# Side-chain mutations in a minibinder against a SecDF P1 head subdomain-containing protein

The binder covers a surface made of the target's N-terminal strand, the loop that follows it, parts of neighbouring strands and one face of a helix near the C-terminus. The target is a SecDF P1 head subdomain-containing protein from Ruminococcus, possibly a single domain of it, and the binder has 64 residues.

Target sequence: MKQVQTSNAELPKIYNPTNVEIRDNEDENKVIIESSQIEYVCLLDDINGMVLNMKLTADGTDKFADYTKNNIGSAVRFVINGKTVSNPYINVEITDGNINFTGDYTNEEYAAIFSEIKSK

Starting binder sequence: GRTVYVEFKGEDLEDAEAWLFNGFVFLEYEGEIYFSPLEDFEENPEEFLSEIKDADEVRVWIED

Predicted complex (target, then binder):
């Protein structure tokens, strides 16, 4: 018999996702950030409810900084389990690989989206 | 704060995680994520566990 213990001070977090990508908004088959360039996806509690947060690897961070610098005013697609969950606009260069995105979702819908992330 | 405990009676327990977050219980087990509103989980935890693949020997509970 084994027990696994965690505390609610830790955020729900999935490391090394296999089915999460950032794609081009106009060409939905063009992958900008592959799953291998994502360190983790987690849920955060924000003033306006839940948000999904993505942290890129060092390689992903460099690629996305270059992409966002050259594509200000365009949108990207955040894709989880093959579904576009958000189309945020790029307003500034993103240099730290830390990306929050929100949609018009309830907290239960965010939980369901998060539950579709796979790590193997 | 509250703590979620997950107990498995099987041998392959190293890939399980659990969270309480924003009114939901989350369980990651063997690469799959399960969730339930906390109120539903407290009212009927066995229904939550019945949805977990290979979960015959899994117990989840909350302590504060």
């Amino acid at each position: 018999m084994k027990q696994v213990q965690t505390s609610n001070a830790e955020l729900p977090k999935i490391y090394n996702p296999t089915n999460v990508e950032i794609r081009d908004n106009e060409d939905e088959n063009k992958v900008i950030i592959e799953s291998s360039q994502i360190e983790y996806v987690c849920l955060l509690d924000d003033i306006n409810g839940m948000v999904l947060n993505m942290k890129l690897t060092a390689d992903g961070t460099d690629k996305f900084a270059d992409y966002t610098k050259n594509n200000i005013g365009s949108a990207v697609r955040f894709v989880i389990n093959g579904k576009t969950v958000s189309n945020p606009y790029i307003n500034v260069e993103i240099t730290d690989g830390n990306i929050n995105f929100t949609g018009d979702y309830t907290n239960e819908e965010y939980a369901a989206i998060f539950s579709e992330i796979k790590s193997k | 704060g509250r703590t979620v405990y997950v107990e498995f009676k099987g041998e392959d327990l190293e890939d399980a995680e659990a969270w309480l977050f924003n009114g939901f219980v989350f369980l990651e087990y063997e690469g799959e994520i399960y969730f339930s509103p906390l109120e539903d989980f407290e009212e009927n935890p066995e229904e939550f566990l019945s949805e977990i693949k290979d979960a015959d020997e899994v117990r989840v509970w909350i302590e504060d």

All structures and outcomes described here come from computation, and none has been checked by experiment. Each design mutates the best design so far, initially the starting binder, and is compared with it.

## Design 1: Phe35Trp

Phe35, on the binder's fourth strand, rests against Ala111, Ala112 and Ser115 of the target helix. With tryptophan there, the design ranks about the same and is not kept. The larger ring keeps both alanines and trades Ser115 for target Glu108, so it appears to fit without adding anything.

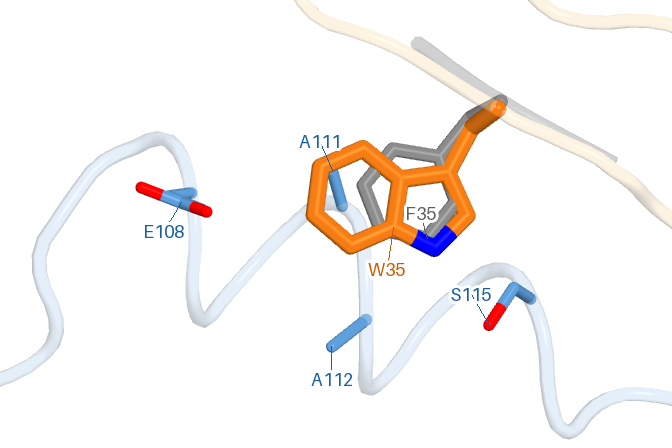
Phe35Trp beside target Glu108, Ala111, Ala112 and Ser115; in the close-ups, old side chains are gray, new ones orange and target residues blue. In every panel, a dashed line is a polar contact in that particular model; the text counts only contacts that most of the models share.

## Design 2: Thr3Ser and Phe35Met

Thr3, on the binder's first strand, touches target Gln5, while Phe35 lies on the helix. The double mutant is predicted to bind far worse, and no reliable complex emerges. Flexible methionine may cover the helix less well than a flat ring, although this design cannot separate the two mutations.

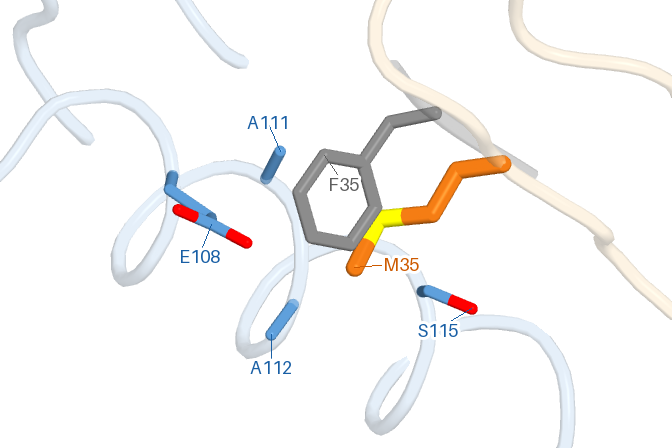
Phe35Met with target Glu108, Ala111, Ala112 and Ser115.

## Design 3: Leu20Asp and Phe24Leu

Leu20, on the second strand, contacts target Asn8. Phe24, on the third, sits among target Met50, Asn107, Glu108 and Ala111. This design ranks far worse, and its placement on the target is uncertain. Either the loss of the ring or the new charge on a binder strand could be responsible.

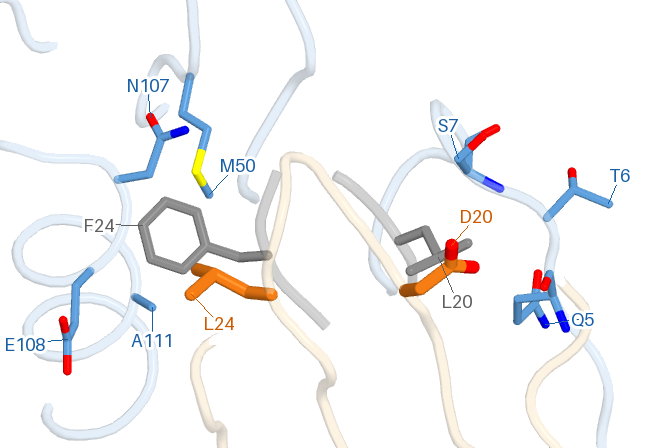
Phe24Leu and Leu20Asp with target Gln5, Thr6, Ser7, Met50, Asn107, Glu108 and Ala111.

## Design 4: Phe24Arg and Phe35Tyr

Both phenylalanines meet the target helix, on either side of its Ala111. The variant is far inferior by the score and has no dependable binding mode. Arginine might in principle pair with target Glu108, but it probably substitutes poorly for a ring against methionine and alanine. The tyrosine's share is unknown.

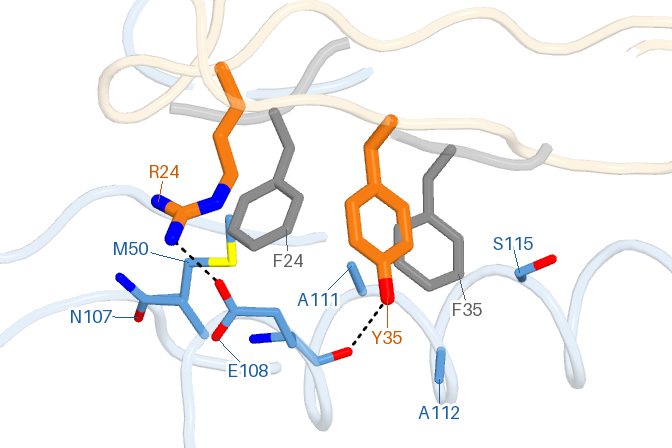
Phe24Arg and Phe35Tyr with target Met50, Asn107, Glu108, Ala111, Ala112 and Ser115.

## Design 5: Val4Ile and Val6Leu

Binder Val4 and Val6 form backbone hydrogen bonds with target Thr6 and Val4, respectively. Enlarging both leaves predicted binding essentially unchanged, and neither mutation is retained. The bonds persist and each side chain now packs against its partner, but binder Trp19 and Phe21 lose some contact with the target loop, which may offset the gain.

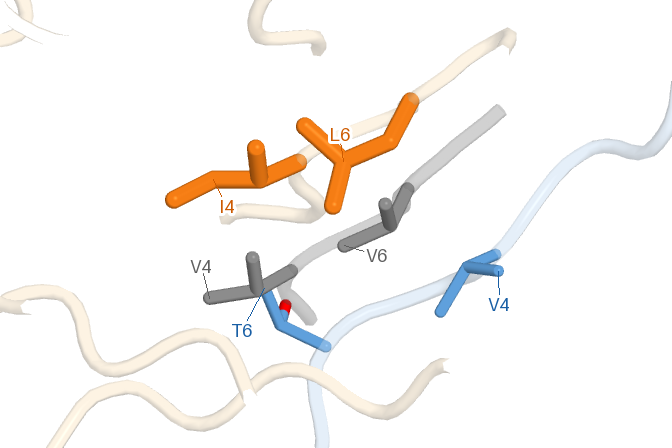
Val4Ile and Val6Leu opposite target Val4 and Thr6.

## Design 6: Ile33Val

Ile33, on the fourth strand, lies against target Ile14, Phe114 and Ser115. The valine variant is predicted to bind more tightly and becomes the best design so far. Valine keeps all three partners with one carbon fewer, and the binder's first strand shifts along the target's, so that binder Val6 bonds to target Gln5. The shorter side chain may let the binder settle more comfortably.

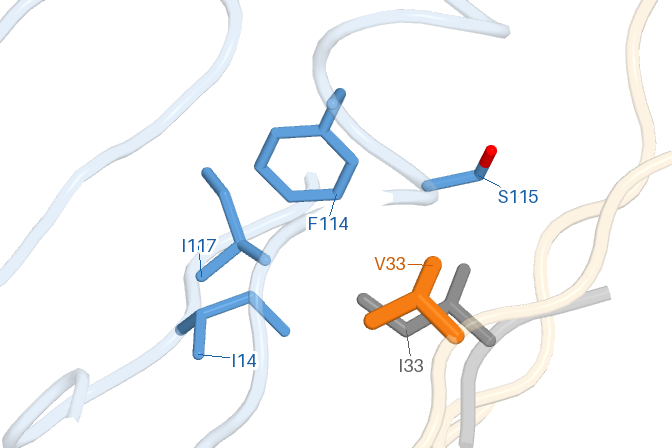
Ile33Val with target Ile14, Phe114, Ser115 and Ile117.

## Design 7: Leu13Glu and Pro37Lys

Leu13, in a binder loop, now touches target Gln3, whereas Pro37, on the fourth strand, has no lasting target contact. The pair ranks better, and both mutations are carried forward. Binder Glu13 contacts target Val4, and Lys37 forms a salt bridge with target Glu108, although some hydrogen bonds to the target's N-terminal strand disappear. The charge pair is a plausible cause of the gain, but it is not tested alone.

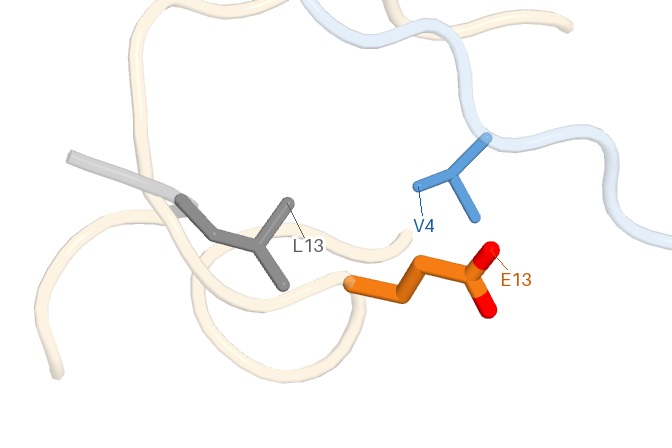
Leu13Glu near target Val4, with the parent binder superposed on this design's pose.

## Design 8: Phe21Asp and Phe24Tyr

Phe21, on the second strand, nestles among target Leu11, Pro12, Leu43, Leu44, Asp45 and Met50, the last of which Phe24 also touches. Predicted binding is far weaker, and the complex cannot be modelled with confidence. Aspartate would put a negative charge in a largely hydrophobic site beside target Asp45, a likely penalty, though the tyrosine may contribute.

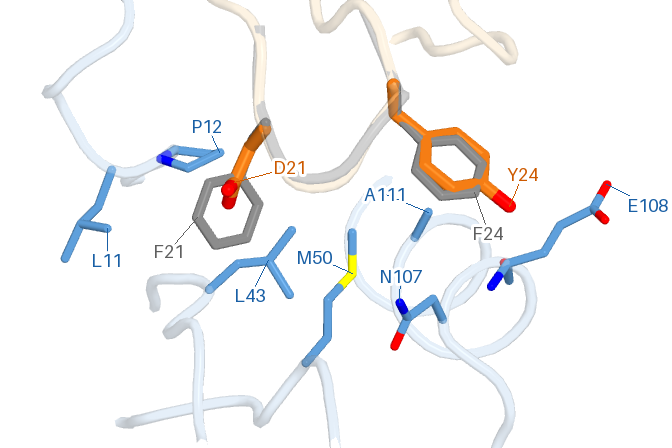
Phe21Asp and Phe24Tyr, superposed on the parent design's pose, with target Leu11, Pro12, Leu43, Met50, Asn107, Glu108 and Ala111.

## Design 9: Val6Thr and Phe26Ile

Binder Val6 bonds to and packs against target Val4. Phe26, on the third strand, spans target Pro12, Leu43, Ala111 and Phe114. The resulting design ranks far worse. Threonine keeps the backbone bond but loses the packing, and isoleucine no longer reaches Leu43 or Ala111. Both mutations remove nonpolar contact, which may explain the decline.

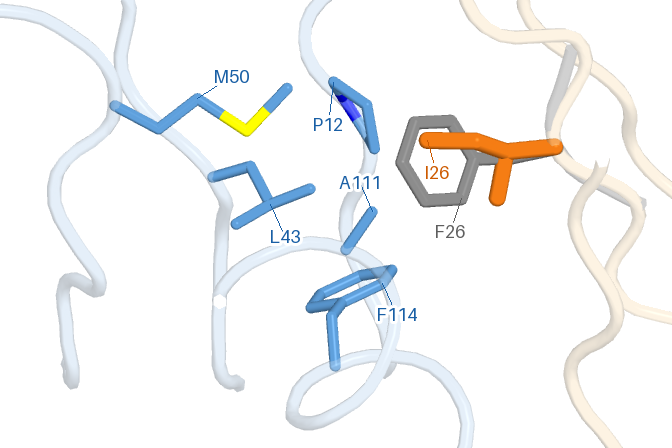
Phe26Ile with target Pro12, Leu43, Met50, Ala111 and Phe114.

## Design 10: Phe24Ile

Here the ring that lies between target Met50 and the helix is replaced on its own. The design is predicted to bind worse. Isoleucine only grazes target Glu108 and Ala111 and loses Met50 and Asn107, suggesting that hydrophobicity is not enough without the ring's reach.

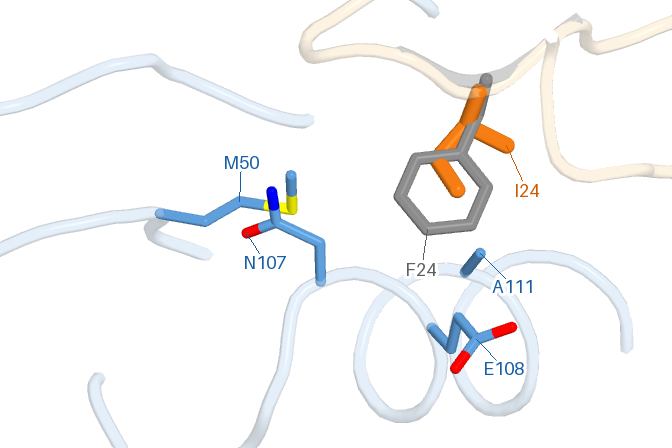
Phe24Ile with target Met50, Asn107, Glu108 and Ala111.

## Design 11: Glu17Tyr and Phe26Trp

Glu17, on the second strand, sits near the similarly charged target Glu10, and Phe26 occupies the hydrophobic site by target Phe114. By the score, this variant is far inferior, and no convincing complex is found. Tryptophan may be too bulky for the site, outweighing any relief of charge repulsion, but the tyrosine could also be at fault.

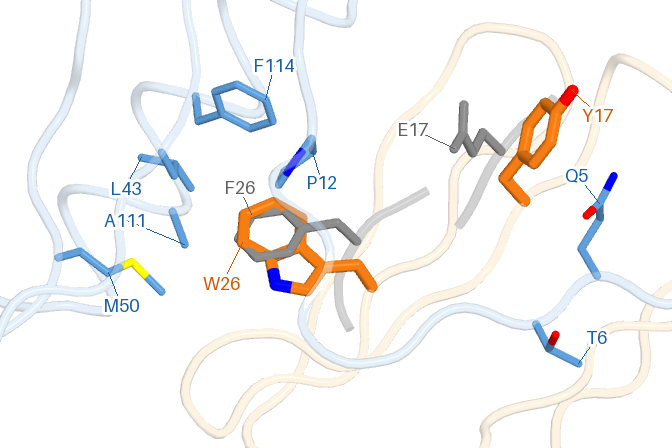
Phe26Trp and Glu17Tyr with target Gln5, Thr6, Pro12, Leu43, Met50, Ala111 and Phe114.

## Design 12: Glu51Lys and Glu57Lys

Neither Glu51, in the binder's second helix, nor Glu57, in a loop, makes consistent contact with the target. Reversing both charges gives a similar rank, and the best design so far stands. The lysines also stay clear of the interface, which probably explains the indifference. A salt bridge to target Lys120 passes from binder Asp15 to Glu14.

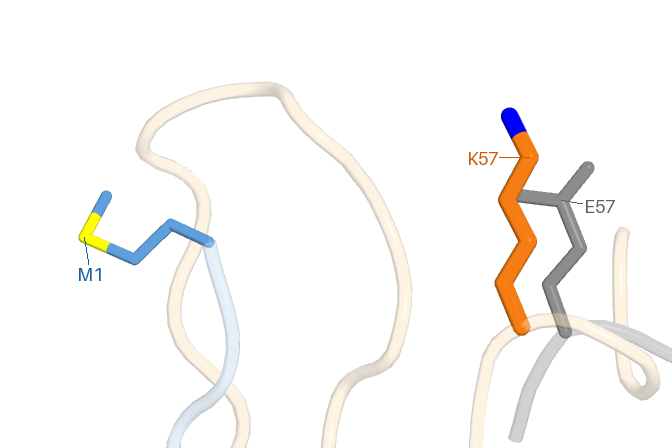
Glu57Lys with target Met1.

## Design 13: Thr3Ser

Thr3, which contacts target Gln5, is now mutated alone. The design is predicted to bind about as well and is set aside. Serine merely brushes target Thr6, so the threonine's packing seems dispensable. This points to Phe35Met as the main liability in design 2, although the background has since changed.

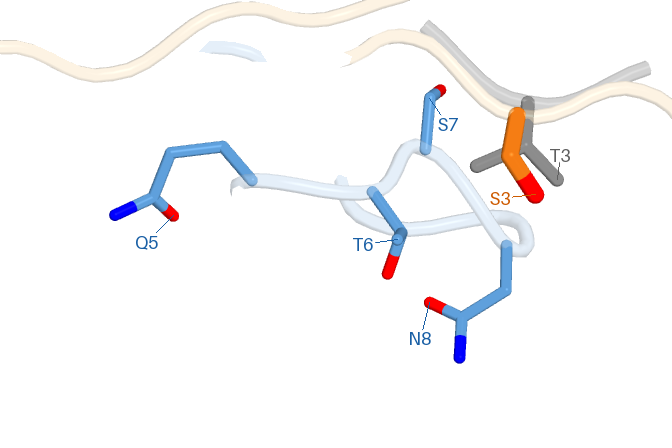
Thr3Ser with target Gln5, Thr6, Ser7 and Asn8.

## Design 14: Glu7Met and Ala16Arg

Glu7, on the first strand, lightly touches target Lys2 and Gln3, and Ala16, on the second, just reaches target Val4. Together the mutations rank worse. Methionine packs against target Met1, while arginine finds no stable partner. Added positive charge near target Lys2 could be unfavorable, but the contacts offer no clear explanation.

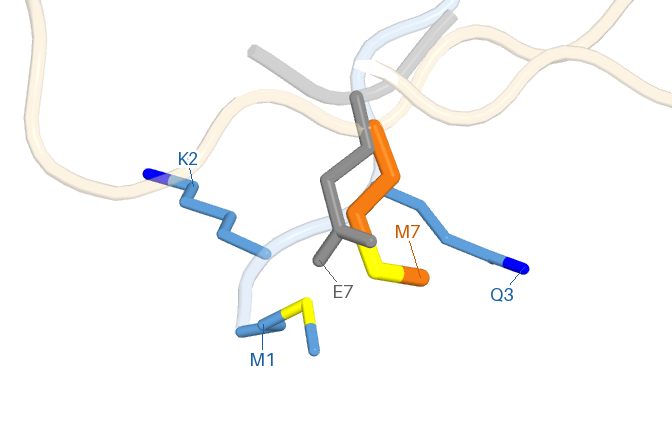
Glu7Met with target Met1, Lys2 and Gln3.

## Design 15: Arg2His and Phe24Tyr

Arg2, near the binder's N-terminus, makes a backbone hydrogen bond to target Asn8, and Phe24 again faces target Met50 and the helix. This design is predicted to bind more weakly. Histidine loses the bond and keeps only slight contact, whereas tyrosine retains all of the phenylalanine's partners. The cost could come from the lost bond or from accommodating the hydroxyl.

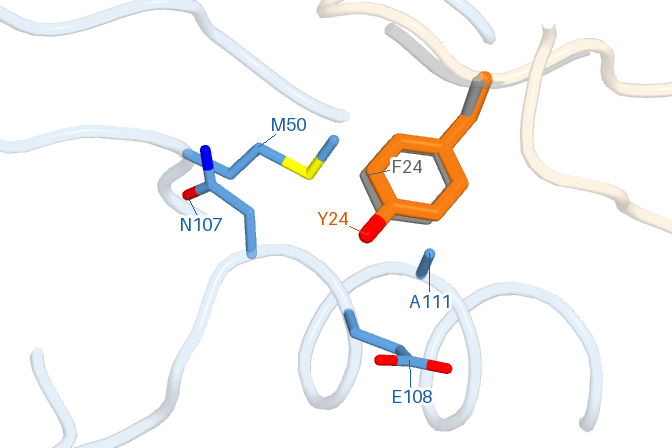
Phe24Tyr with target Met50, Asn107, Glu108 and Ala111.

## Design 16: Phe21Tyr and Phe24Leu

Phe21 fills the site around target Leu11 and Leu43, and Phe24 links target Met50 to the helix. The combination ranks far worse. Tyrosine preserves the packing and adds hydrogen bonds to the backbone of target Leu44 and Asp45 and to the Asp45 side chain. Leucine, however, only skims target Asn107 and Ala111. The new bonds apparently fail to compensate, and burying a hydroxyl may carry its own cost.

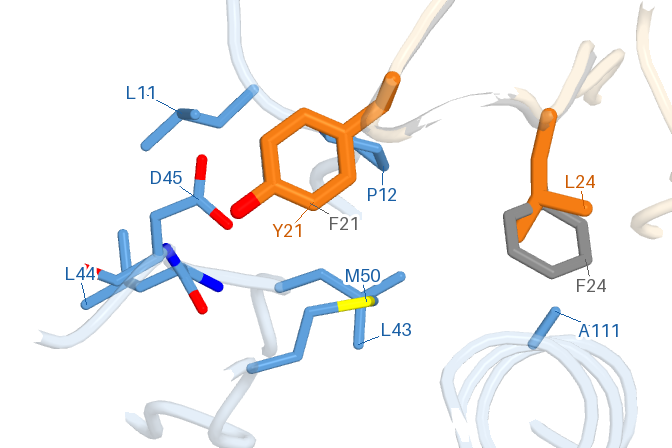
Phe21Tyr and Phe24Leu with target Leu11, Pro12, Leu43, Leu44, Asp45, Met50 and Ala111.

## Design 17: Val25Ile and Glu30Arg

Val25, on the third strand, has no regular target partner, and Glu30, in the following loop, makes glancing contact with target Lys120. The variant is superior by the score and becomes the best design so far. Neither new side chain engages the target steadily, and binder Asp15 loses its salt bridge to Lys120. The contacts do not account for the gain, which might arise within the binder's own fold.

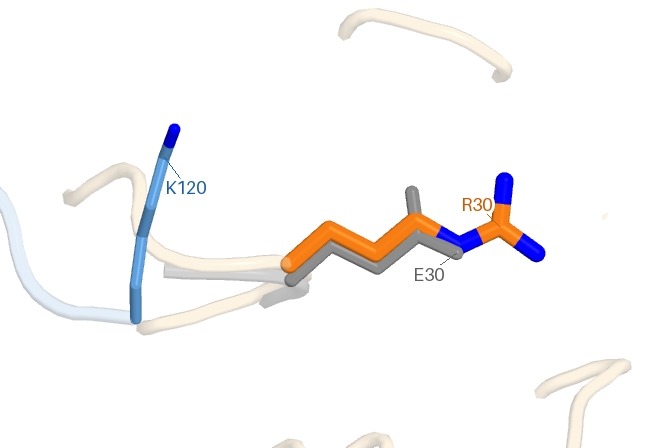
Glu30Arg with target Lys120.

## Design 18: Gly10Glu and Phe24Leu

Gly10, in a binder loop, shares a backbone hydrogen bond with target Met1, and Phe24 still packs against target Met50 and the helix. With both replaced, the design is predicted to bind worse. Glutamate loses the bond, perhaps because the loop needs glycine's flexibility. Leucine loses Met50 and scarcely reaches the helix, much like isoleucine before it.

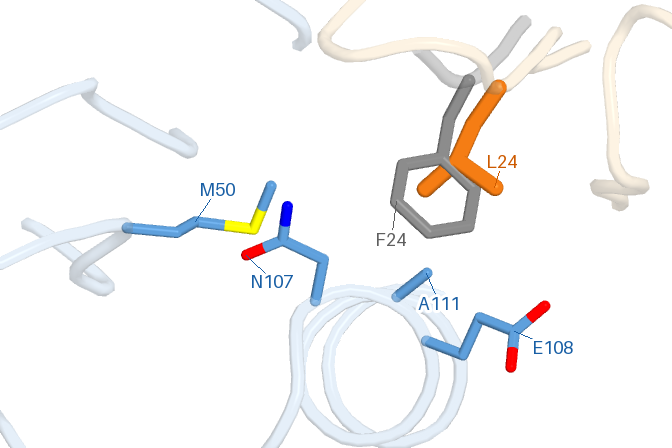
Phe24Leu with target Met50, Asn107, Glu108 and Ala111.

## The final design: Leu13Glu, Val25Ile, Glu30Arg, Ile33Val and Pro37Lys

Design 17 is the best overall. It ranks far better than the starting binder, and its interface is predicted with confidence.

Final binder sequence: GRTVYVEFKGEDEEDAEAWLFNGFIFLEYRGEVYFSKLEDFEENPEEFLSEIKDADEVRVWIED

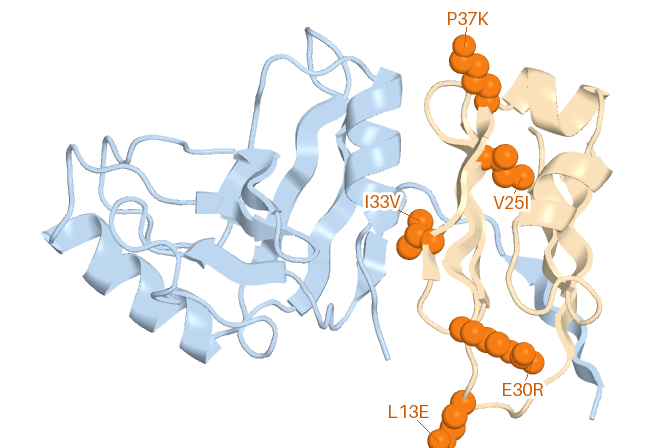
The final complex, with the target pale blue, the binder pale orange and side chains that differ from the start shown as orange spheres.

## What the predictions favor against this target

The predictions favor a core of binder phenylalanines: Phe21 by target Leu11, Pro12 and Leu43, Phe24 between target Met50 and the helix, and Phe26 against target Leu43 and Phe114. Every design that alters one of them ranks worse, whether the replacement is aliphatic, charged or a larger ring, although only Phe24Ile is tested alone. Binder position 35 appears to need an aromatic ring over the helix alanines, with tryptophan tolerated. At position 33, valine suits target Ile14 and Phe114 better than isoleucine.

Around this core, the final model has binder Trp19 along the target loop, Asn22 hydrogen-bonded to target Asp45 and Lys37 paired with target Glu108. Binder Val6, Phe8 and Gly10 hold the target's N-terminal segment through backbone bonds, and extra side-chain bulk at binder positions 4 and 6 brings no net benefit. The changes to avoid are those that shrink the core rings, crowd their sites or introduce charge among them, even where new polar contacts seem within reach.